# A nanobody against a DUF3568 family protein

The surface we are looking at comprised two helical stretches, some neighbouring strand and the adjoining loops of a DUF3568 family protein from unclassified Opitutaceae. The binder covering it was a nanobody. Every structure and outcome here was computed, with a prediction rather than an assay deciding each comparison.

Here is the target: MTMKIPLVLSATLAVSALVTGCKTVDVSSRESGSMQAVYQYGEFSMLLNGTAPAAAAAAEAAIKELDLYAVSKKLNTYDAELVARTRKDQKVTIAINEVNSRQTMIKIRVGATGDLAVSRQIYDAVERNMAAGDKPAH

And here is the starting nanobody: EVQLQESGGGLVQAGGSLRLSCAASGSSISNYLMGWYRQAPGKQREVVAVIASSGSAAYVDSVKGRFTISRDNAKNTVYLQMNSLKPEDTAVYYCNVQRVRGGSYSEWGKGTLVTVSS

Folding the sequences together gives this model.
Amino acid sequence: MTMKIPLVLSATLAVSALVTGCKTVDVSSRESGSMQAVYQYGEFSMLLNGTAPAAAAAAEAAIKELDLYAVSKKLNTYDAELVARTRKDQKVTIAINEVNSRQTMIKIRVGATGDLAVSRQIYDAVERNMAAGDKPAH
Amino acid sequence: EVQLQESGGGLVQAGGSLRLSCAASGSSISNYLMGWYRQAPGKQREVVAVIASSGSAAYVDSVKGRFTISRDNAKNTVYLQMNSLKPEDTAVYYCNVQRVRGGSYSEWGKGTLVTVSS
Repeated sequence: MTMKIPLVLSATLAVSALVTGCKTVDVSSRESGSMQAVYQYGEFSMLLNGTAPAAAAAAEAAIKELDLYAVSKKLNTYDAELVARTRKDQKVTIAINEVNSRQTMIKIRVGATGDLAVSRQIYDAVERNMAAGDKPAH
Repeated sequence: EVQLQESGGGLVQAGGSLRLSCAASGSSISNYLMGWYRQAPGKQREVVAVIASSGSAAYVDSVKGRFTISRDNAKNTVYLQMNSLKPEDTAVYYCNVQRVRGGSYSEWGKGTLVTVSS
């Protein structure tokens, strides 16, 4: 399936996106929609199975695992935000919002214009730390 | 089928401290996300603090610097140290256990009342 550029060409917006170098990466949004990673306008978005507090805990663990410099964290019952910096002093923002009692959206931005490679690295660390809580200790 | 029992609640004056305990039974908590939530009268239950199996903790802003969540996996117990208590901390405090991934497993304790008088 080809990436669908979701009306990236609503007339004026499409032109603006091209000028800013925005890229839409839409992986089979027509299937279950909410189960696919999206990278758009410098922001990496993915749906996680879990609560906002669980995702926040996994994100904090990911920050430590990747040796990022933690700046701040804010936790609420249904949302959270973590801010960190890379060794190159890029700002990392991780926004977490519950979409329902079983699923939480995570949004990752690295730098002002985004960095897909680093965003994916952070997401992978978050997912590893989400999964680690599912296995019994030996 | 983890069962949770909170203890340590009570009446305390503002500025005081309390330590809540949550004893788990039925299964080890070592691989679960543990948390403290609270519910004030007429309000929805809200998160206070969570602690992952790794020991990483997160707090709601209103308690940062005052409350500390910890876990002792050998005792199958989670704690909430509450310092510099304020009247707005008055609530029933609930222990929670859940899988970090796939929130299909979640259990709550029966709650312990904390009353902070001015």

Numbering runs sequentially along each chain, without an antibody scheme. Each mutant was made from the best design so far, which I will call the template.

At the outset, the binder's framework Val47 lay against target Pro53, Leu75, Asn76 and Thr77. Leu33 in CDR1 met target Ala54, and Arg101 in CDR3 formed a salt bridge with target Glu127.

## 1. Positions 56, 99 and 101

Edited by p.Ser56Asn, p.Arg99Lys and p.Arg101Phe, the nanobody was predicted to bind far less strongly. No reliable pose emerged. Arg101 had paired with target Glu127 and rested on Met130, Ala131 and Asp134. Phenylalanine cannot supply that charge, a plausible cost, though the other substitutions may have contributed.

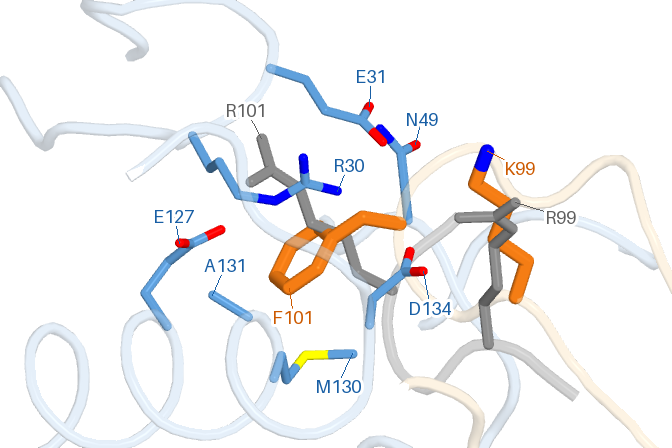
Here are p.Arg101Phe and p.Arg99Lys, old side chains gray and new ones orange, with target residues including Glu127, Met130 and Asp134 in blue. Throughout, dashed lines are the polar contacts of just the one model drawn; the description keeps to bonds found in a majority of the models.

## 2. Positions 56, 57 and 99

With p.Ser56Arg, p.Ala57His and p.Arg99Leu, the mutant ranked far below the template as a predicted binder. It could not be placed with confidence. Ser56 in CDR2 had grazed the target helix at Ala57, Glu60, Ala61 and Lys64, where arginine may have been too bulky.

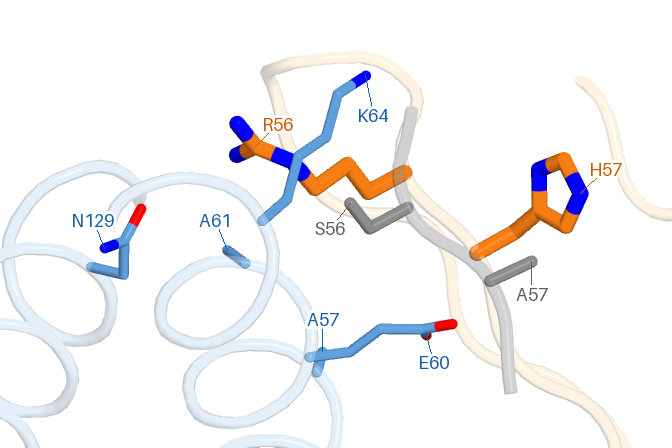
Binder substitutions p.Ser56Arg and p.Ala57His appear with target Ala57, Glu60, Ala61 and Lys64.

## 3. Positions 56 and 99

With p.Ser56Asn and p.Arg99Leu present, the binder's hold was expected to loosen greatly. The pose was uncertain even though Arg101 remained. Ser56 had only brushed the helix, and Arg99 in CDR3 had only brushed target Asp134, so the old contacts did not explain so large a loss.

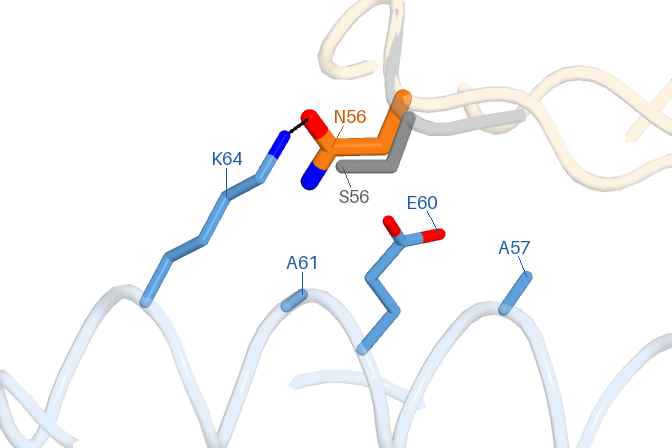
This view shows p.Ser56Asn with target Ala57, Glu60, Ala61 and Lys64.

## 4. Positions 98, 100 and 101

With p.Gln98Asn, p.Val100Trp and p.Arg101Val in place, modelled engagement was far worse than the template's. In CDR3, Gln98 had hydrogen-bonded to target Thr51, and Val100 had leaned on target Met130. Shorter reach, added bulk or the loss of Arg101's charge could each have hurt, and there was no dependable pose to inspect.

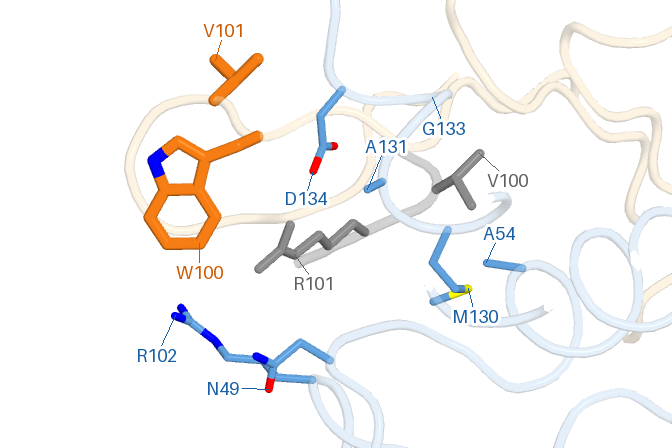
Laid onto the template's pose, p.Val100Trp and p.Arg101Val appear with target Asn49, Met130 and Asp134.

## 5. Positions 56 and 57

After p.Ser56Gln and p.Ala57Tyr, the template remained by far the better predicted binder. The backbone of binder Ala57 had hydrogen-bonded to Lys73 on the target strand. Enlarging two adjacent CDR2 residues may have crowded this region, although the mutant gave no trustworthy pose to confirm it.

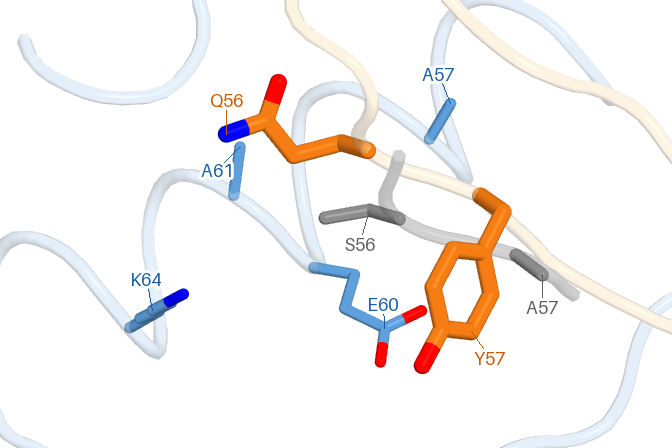
Here p.Ser56Gln and p.Ala57Tyr are drawn with target Ala57, Glu60, Ala61 and Lys64.

## 6. Positions 33, 56 and 59

The short version for p.Leu33Val, p.Ser56Lys and p.Tyr59Arg: likely much worse binding. Its placement was unresolved. Valine shortened the side chain that had met target Ala54, while CDR2 gained two positive charges, at sites formerly near target Lys64 and Leu75. Any of these could have been unfavorable.

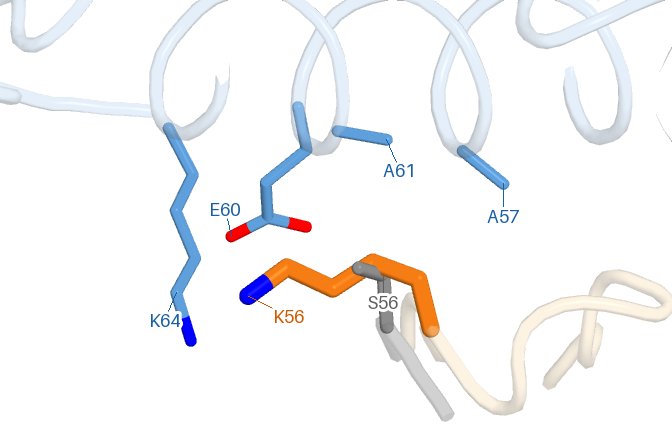
The substitution p.Ser56Lys is shown with target Ala57, Glu60, Ala61 and Lys64.

## 7. Positions 50, 56 and 59

Carrying p.Val50Ile, p.Ser56Met and p.Tyr59Phe, the nanobody was computed to bind much more weakly. No convincing pose was found. Val50 in CDR2 had sat against target Pro53, and isoleucine added bulk there. Methionine also enlarged position 56, and its failure without added charge suggested a size limit.

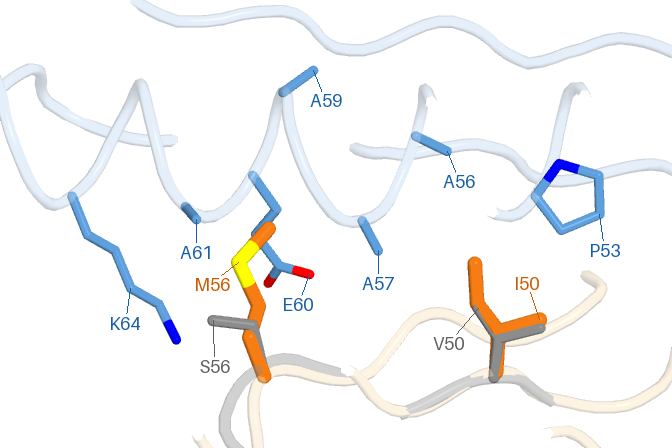
Overlaid on the template's pose, p.Ser56Met and p.Val50Ile appear with target Pro53, Ala57, Glu60 and Lys64.

## 8. Positions 31, 59 and 98

With p.Asn31Tyr, p.Tyr59Trp and p.Gln98Arg, predicted binding fell far below the template's. Asn31 in CDR1 had rested on target Lys135 and Pro136, and Gln98 had bonded to target Thr51. All three replacements were larger, but with the pose in doubt, crowding remained a guess.

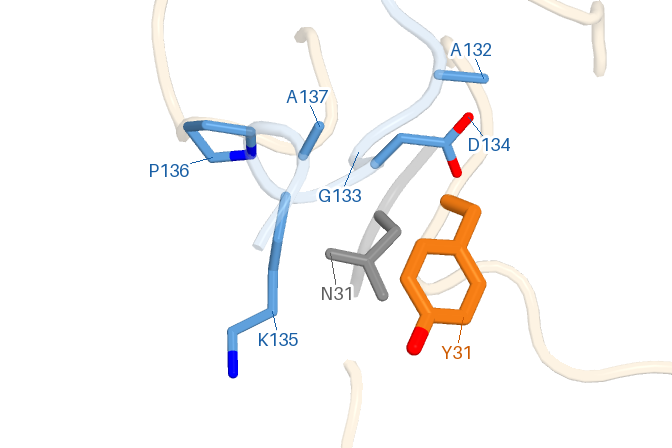
Here p.Asn31Tyr is drawn with the target stretch from Ala132 to Ala137.

## 9. Positions 30, 57 and 99

With p.Ser30Lys, p.Ala57Thr and p.Arg99Gly present, the binder's hold was expected to tighten. Position 30 in CDR1 made no lasting contact before or after. Thr57 kept the backbone hydrogen bond to target Lys73, and Gly99 skimmed target Ala132 and Asp134. Elsewhere, Tyr32 settled against target Gly133, while Arg101 left target Ala131.

Glycine may have let CDR3 sit more comfortably, but the contacts offered no clear explanation. This mutant became the template.

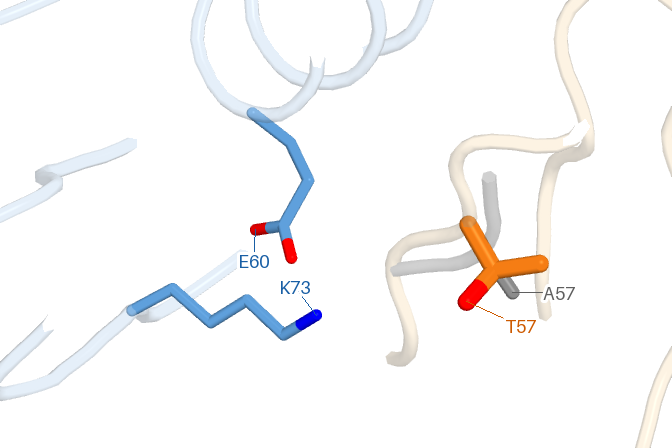
This view shows p.Ala57Thr with target Glu60 and Lys73.

## 10. Positions 57 and 99

With the reversions p.Thr57Ala and p.Gly99Arg in place, modelled engagement was worse than the template's. Position 57 lost its bond to target Lys73, although alanine had supported it in the starting design. Arg99 only grazed target Lys135. CDR3 gained contacts with target Glu31 and Arg102, but binder Arg101 came near target Arg30, a possible repulsion. Lys30 alone evidently could not sustain the whole gain.

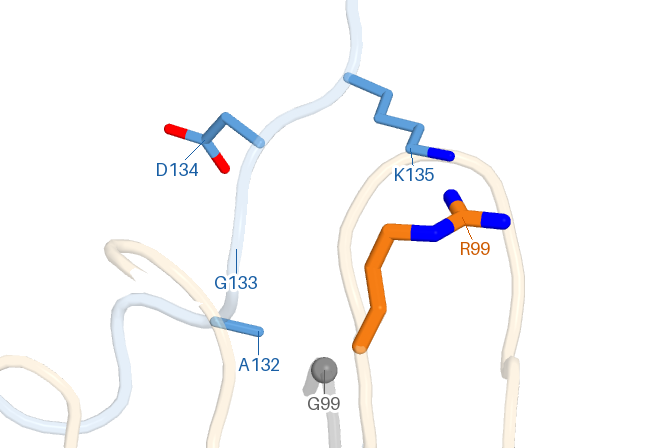
The substitution p.Gly99Arg appears with target Ala132, Gly133, Asp134 and Lys135.

## 11. Positions 99 and 105

After p.Gly99Asn and p.Tyr105His, the template stayed the better predicted binder. In CDR3, position 99 lost its light touch on target Ala132, and position 105 its touch on target Asp134. Those small changes explained little, though the result fitted a preference for glycine at 99.

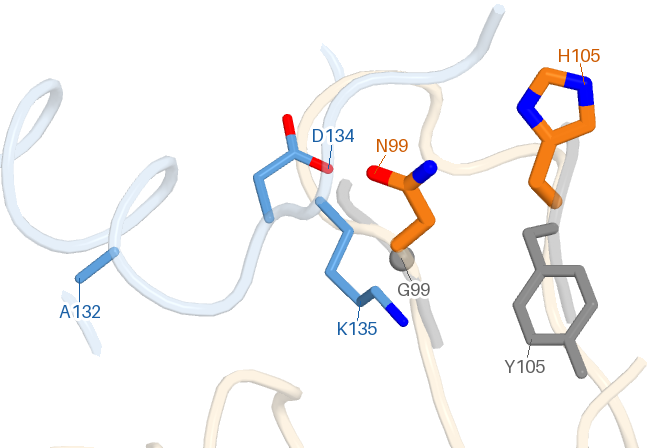
Here are p.Gly99Asn and p.Tyr105His with target Ala132, Asp134 and Lys135.

## 12. Positions 32, 56 and 103

In brief, for p.Tyr32Met, p.Ser56Gly and p.Gly103Asp: weaker predicted binding. Tyr32 in CDR1 had lain against target Gly133 and hydrogen-bonded to its backbone, whereas methionine scarcely reached it. Ser56 had by now nestled against target Glu60 and Ala61, which glycine only skimmed.

Position 103 in CDR3 made no stable contact either way. New contacts from binder Ala52 and Ser54, to target Ala57 and Asn129 respectively, apparently did not compensate.

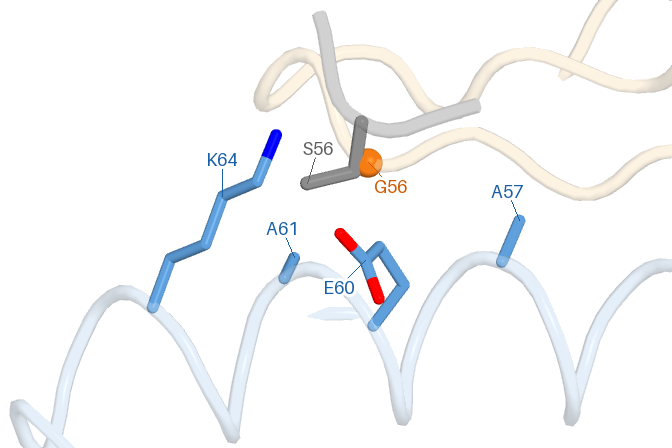
This view shows p.Ser56Gly with target Ala57, Glu60, Ala61 and Lys64.

## 13. Positions 32 and 58

Edited by p.Tyr32Trp and p.Ala58Leu, the nanobody was predicted to bind more strongly. Ala58 in CDR2 had met only target Leu75. Leucine also reached target Ala56, Ala57, Glu60 and Lys73, spanning helix and strand. Trp32 traded tyrosine's contacts with target Gly133 for packing against Asp134, which binder Arg101 lost.

Filling the space between helix and strand with a nonpolar side chain seemed a reasonable explanation, but neither substitution was tested alone. Both entered the template.

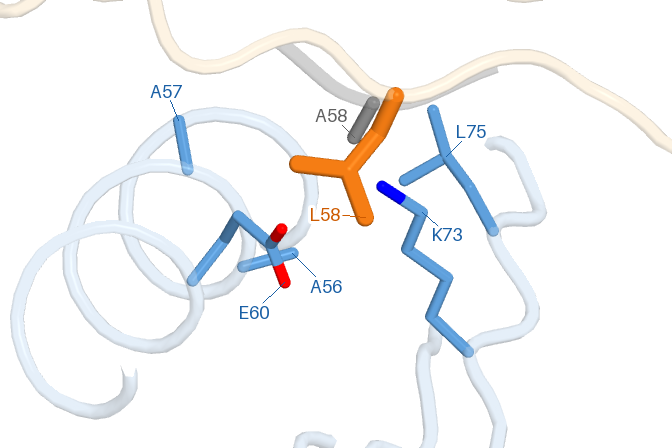
Here p.Ala58Leu is drawn with target Ala56, Ala57, Glu60, Lys73 and Leu75.

## 14. Positions 52, 57 and 98

With p.Ala52Ser, p.Thr57Ala and p.Gln98Leu, the mutant ranked above the template as a predicted binder. Position 98 exchanged a hydrogen bond to target Thr51 for nonpolar contact with target Ala54. Val50 picked up packing against target Pro53, Ala57 and Leu75, while Leu58 released that alanine. In CDR2, Ser52 touched the helix only lightly, and position 57 lost its bond to target Lys73.

Better hydrophobic packing may have outweighed the lost hydrogen bonds. All three substitutions were carried forward.

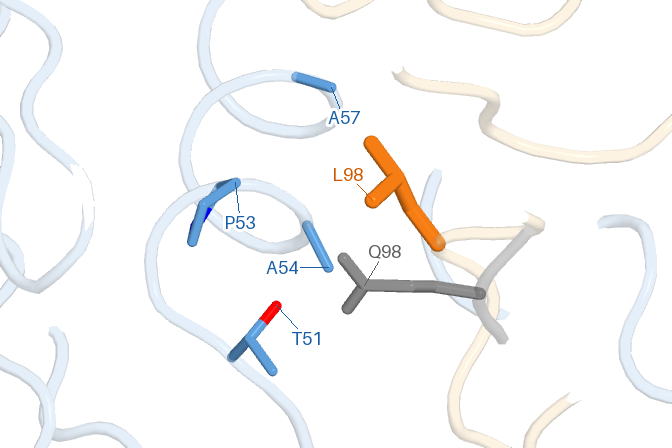
The substitution p.Gln98Leu appears with target Thr51, Pro53, Ala54 and Ala57.

## 15. Positions 31, 33 and 101

With p.Asn31Pro, p.Leu33Tyr and p.Arg101Lys present, the binder's hold was expected to loosen. Proline, which lacks an amide hydrogen, lost Asn31's backbone bond to target Gly133. Position 33 moved from target Ala54 and Met130 to Ala57, Ala58 and Gly133, and bonded to the backbone of Asn129.

Lys101 kept the charge but none of arginine's contacts, including salt bridges to target Glu127 and Asp134. Arginine's reach and broad charged tip may therefore have mattered. The template was kept.

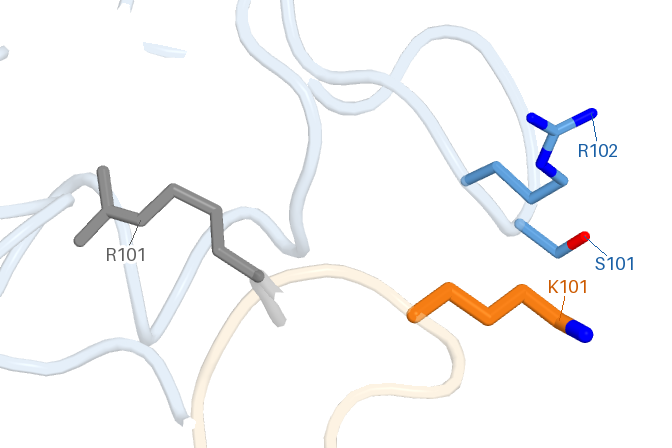
With the old binder laid onto the new pose, p.Arg101Lys appears with target Ser101 and Arg102.

## What this target wanted

The best design was mutant 14, predicted to bind far better than the start, with a confidently modelled interface. It carried p.Ser30Lys, p.Tyr32Trp, p.Ala52Ser, p.Ala58Leu, p.Gln98Leu and p.Arg99Gly.

Here is its sequence: EVQLQESGGGLVQAGGSLRLSCAASGSSIKNWLMGWYRQAPGKQREVVAVISSSGSALYVDSVKGRFTISRDNAKNTVYLQMNSLKPEDTAVYYCNVLGVRGGSYSEWGKGTLVTVSS

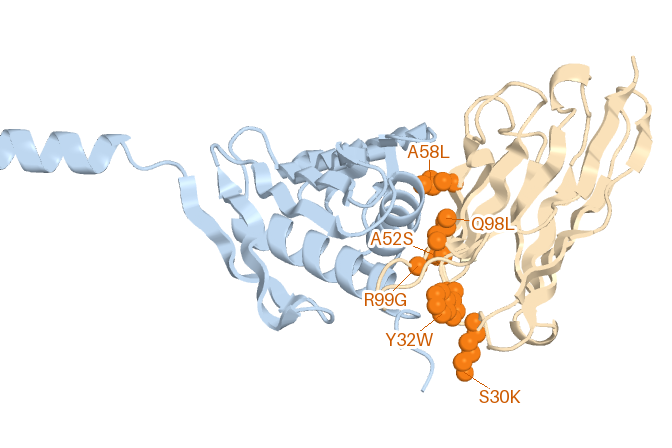
The whole final complex shows the target in pale blue and the binder in pale orange, with side chains changed from the start as orange spheres.

The predictions favored a nonpolar centre: binder Val47, Val50, Leu58 and Val60 around target Leu75, and binder Leu33 and Leu98 on target Ala54. Around it, they favored Arg101 pairing with target Glu127 and Asp134, Asn31 and an aromatic residue 32 beside target Gly133, and glycine at 99. The framework added a salt bridge from Asp61 to target Lys74, and a hydrogen bond from binder Lys64 to the backbone of target Lys73.

Substitutions always came in groups, so the lessons for single positions remained inferences. Within that limit, the predictions favored keeping serine at 56, where both larger residues and glycine appeared only in losing mutants, avoiding aromatic bulk at 57, and leaving binder Asn31, Leu33, Tyr59 and Arg101 unchanged.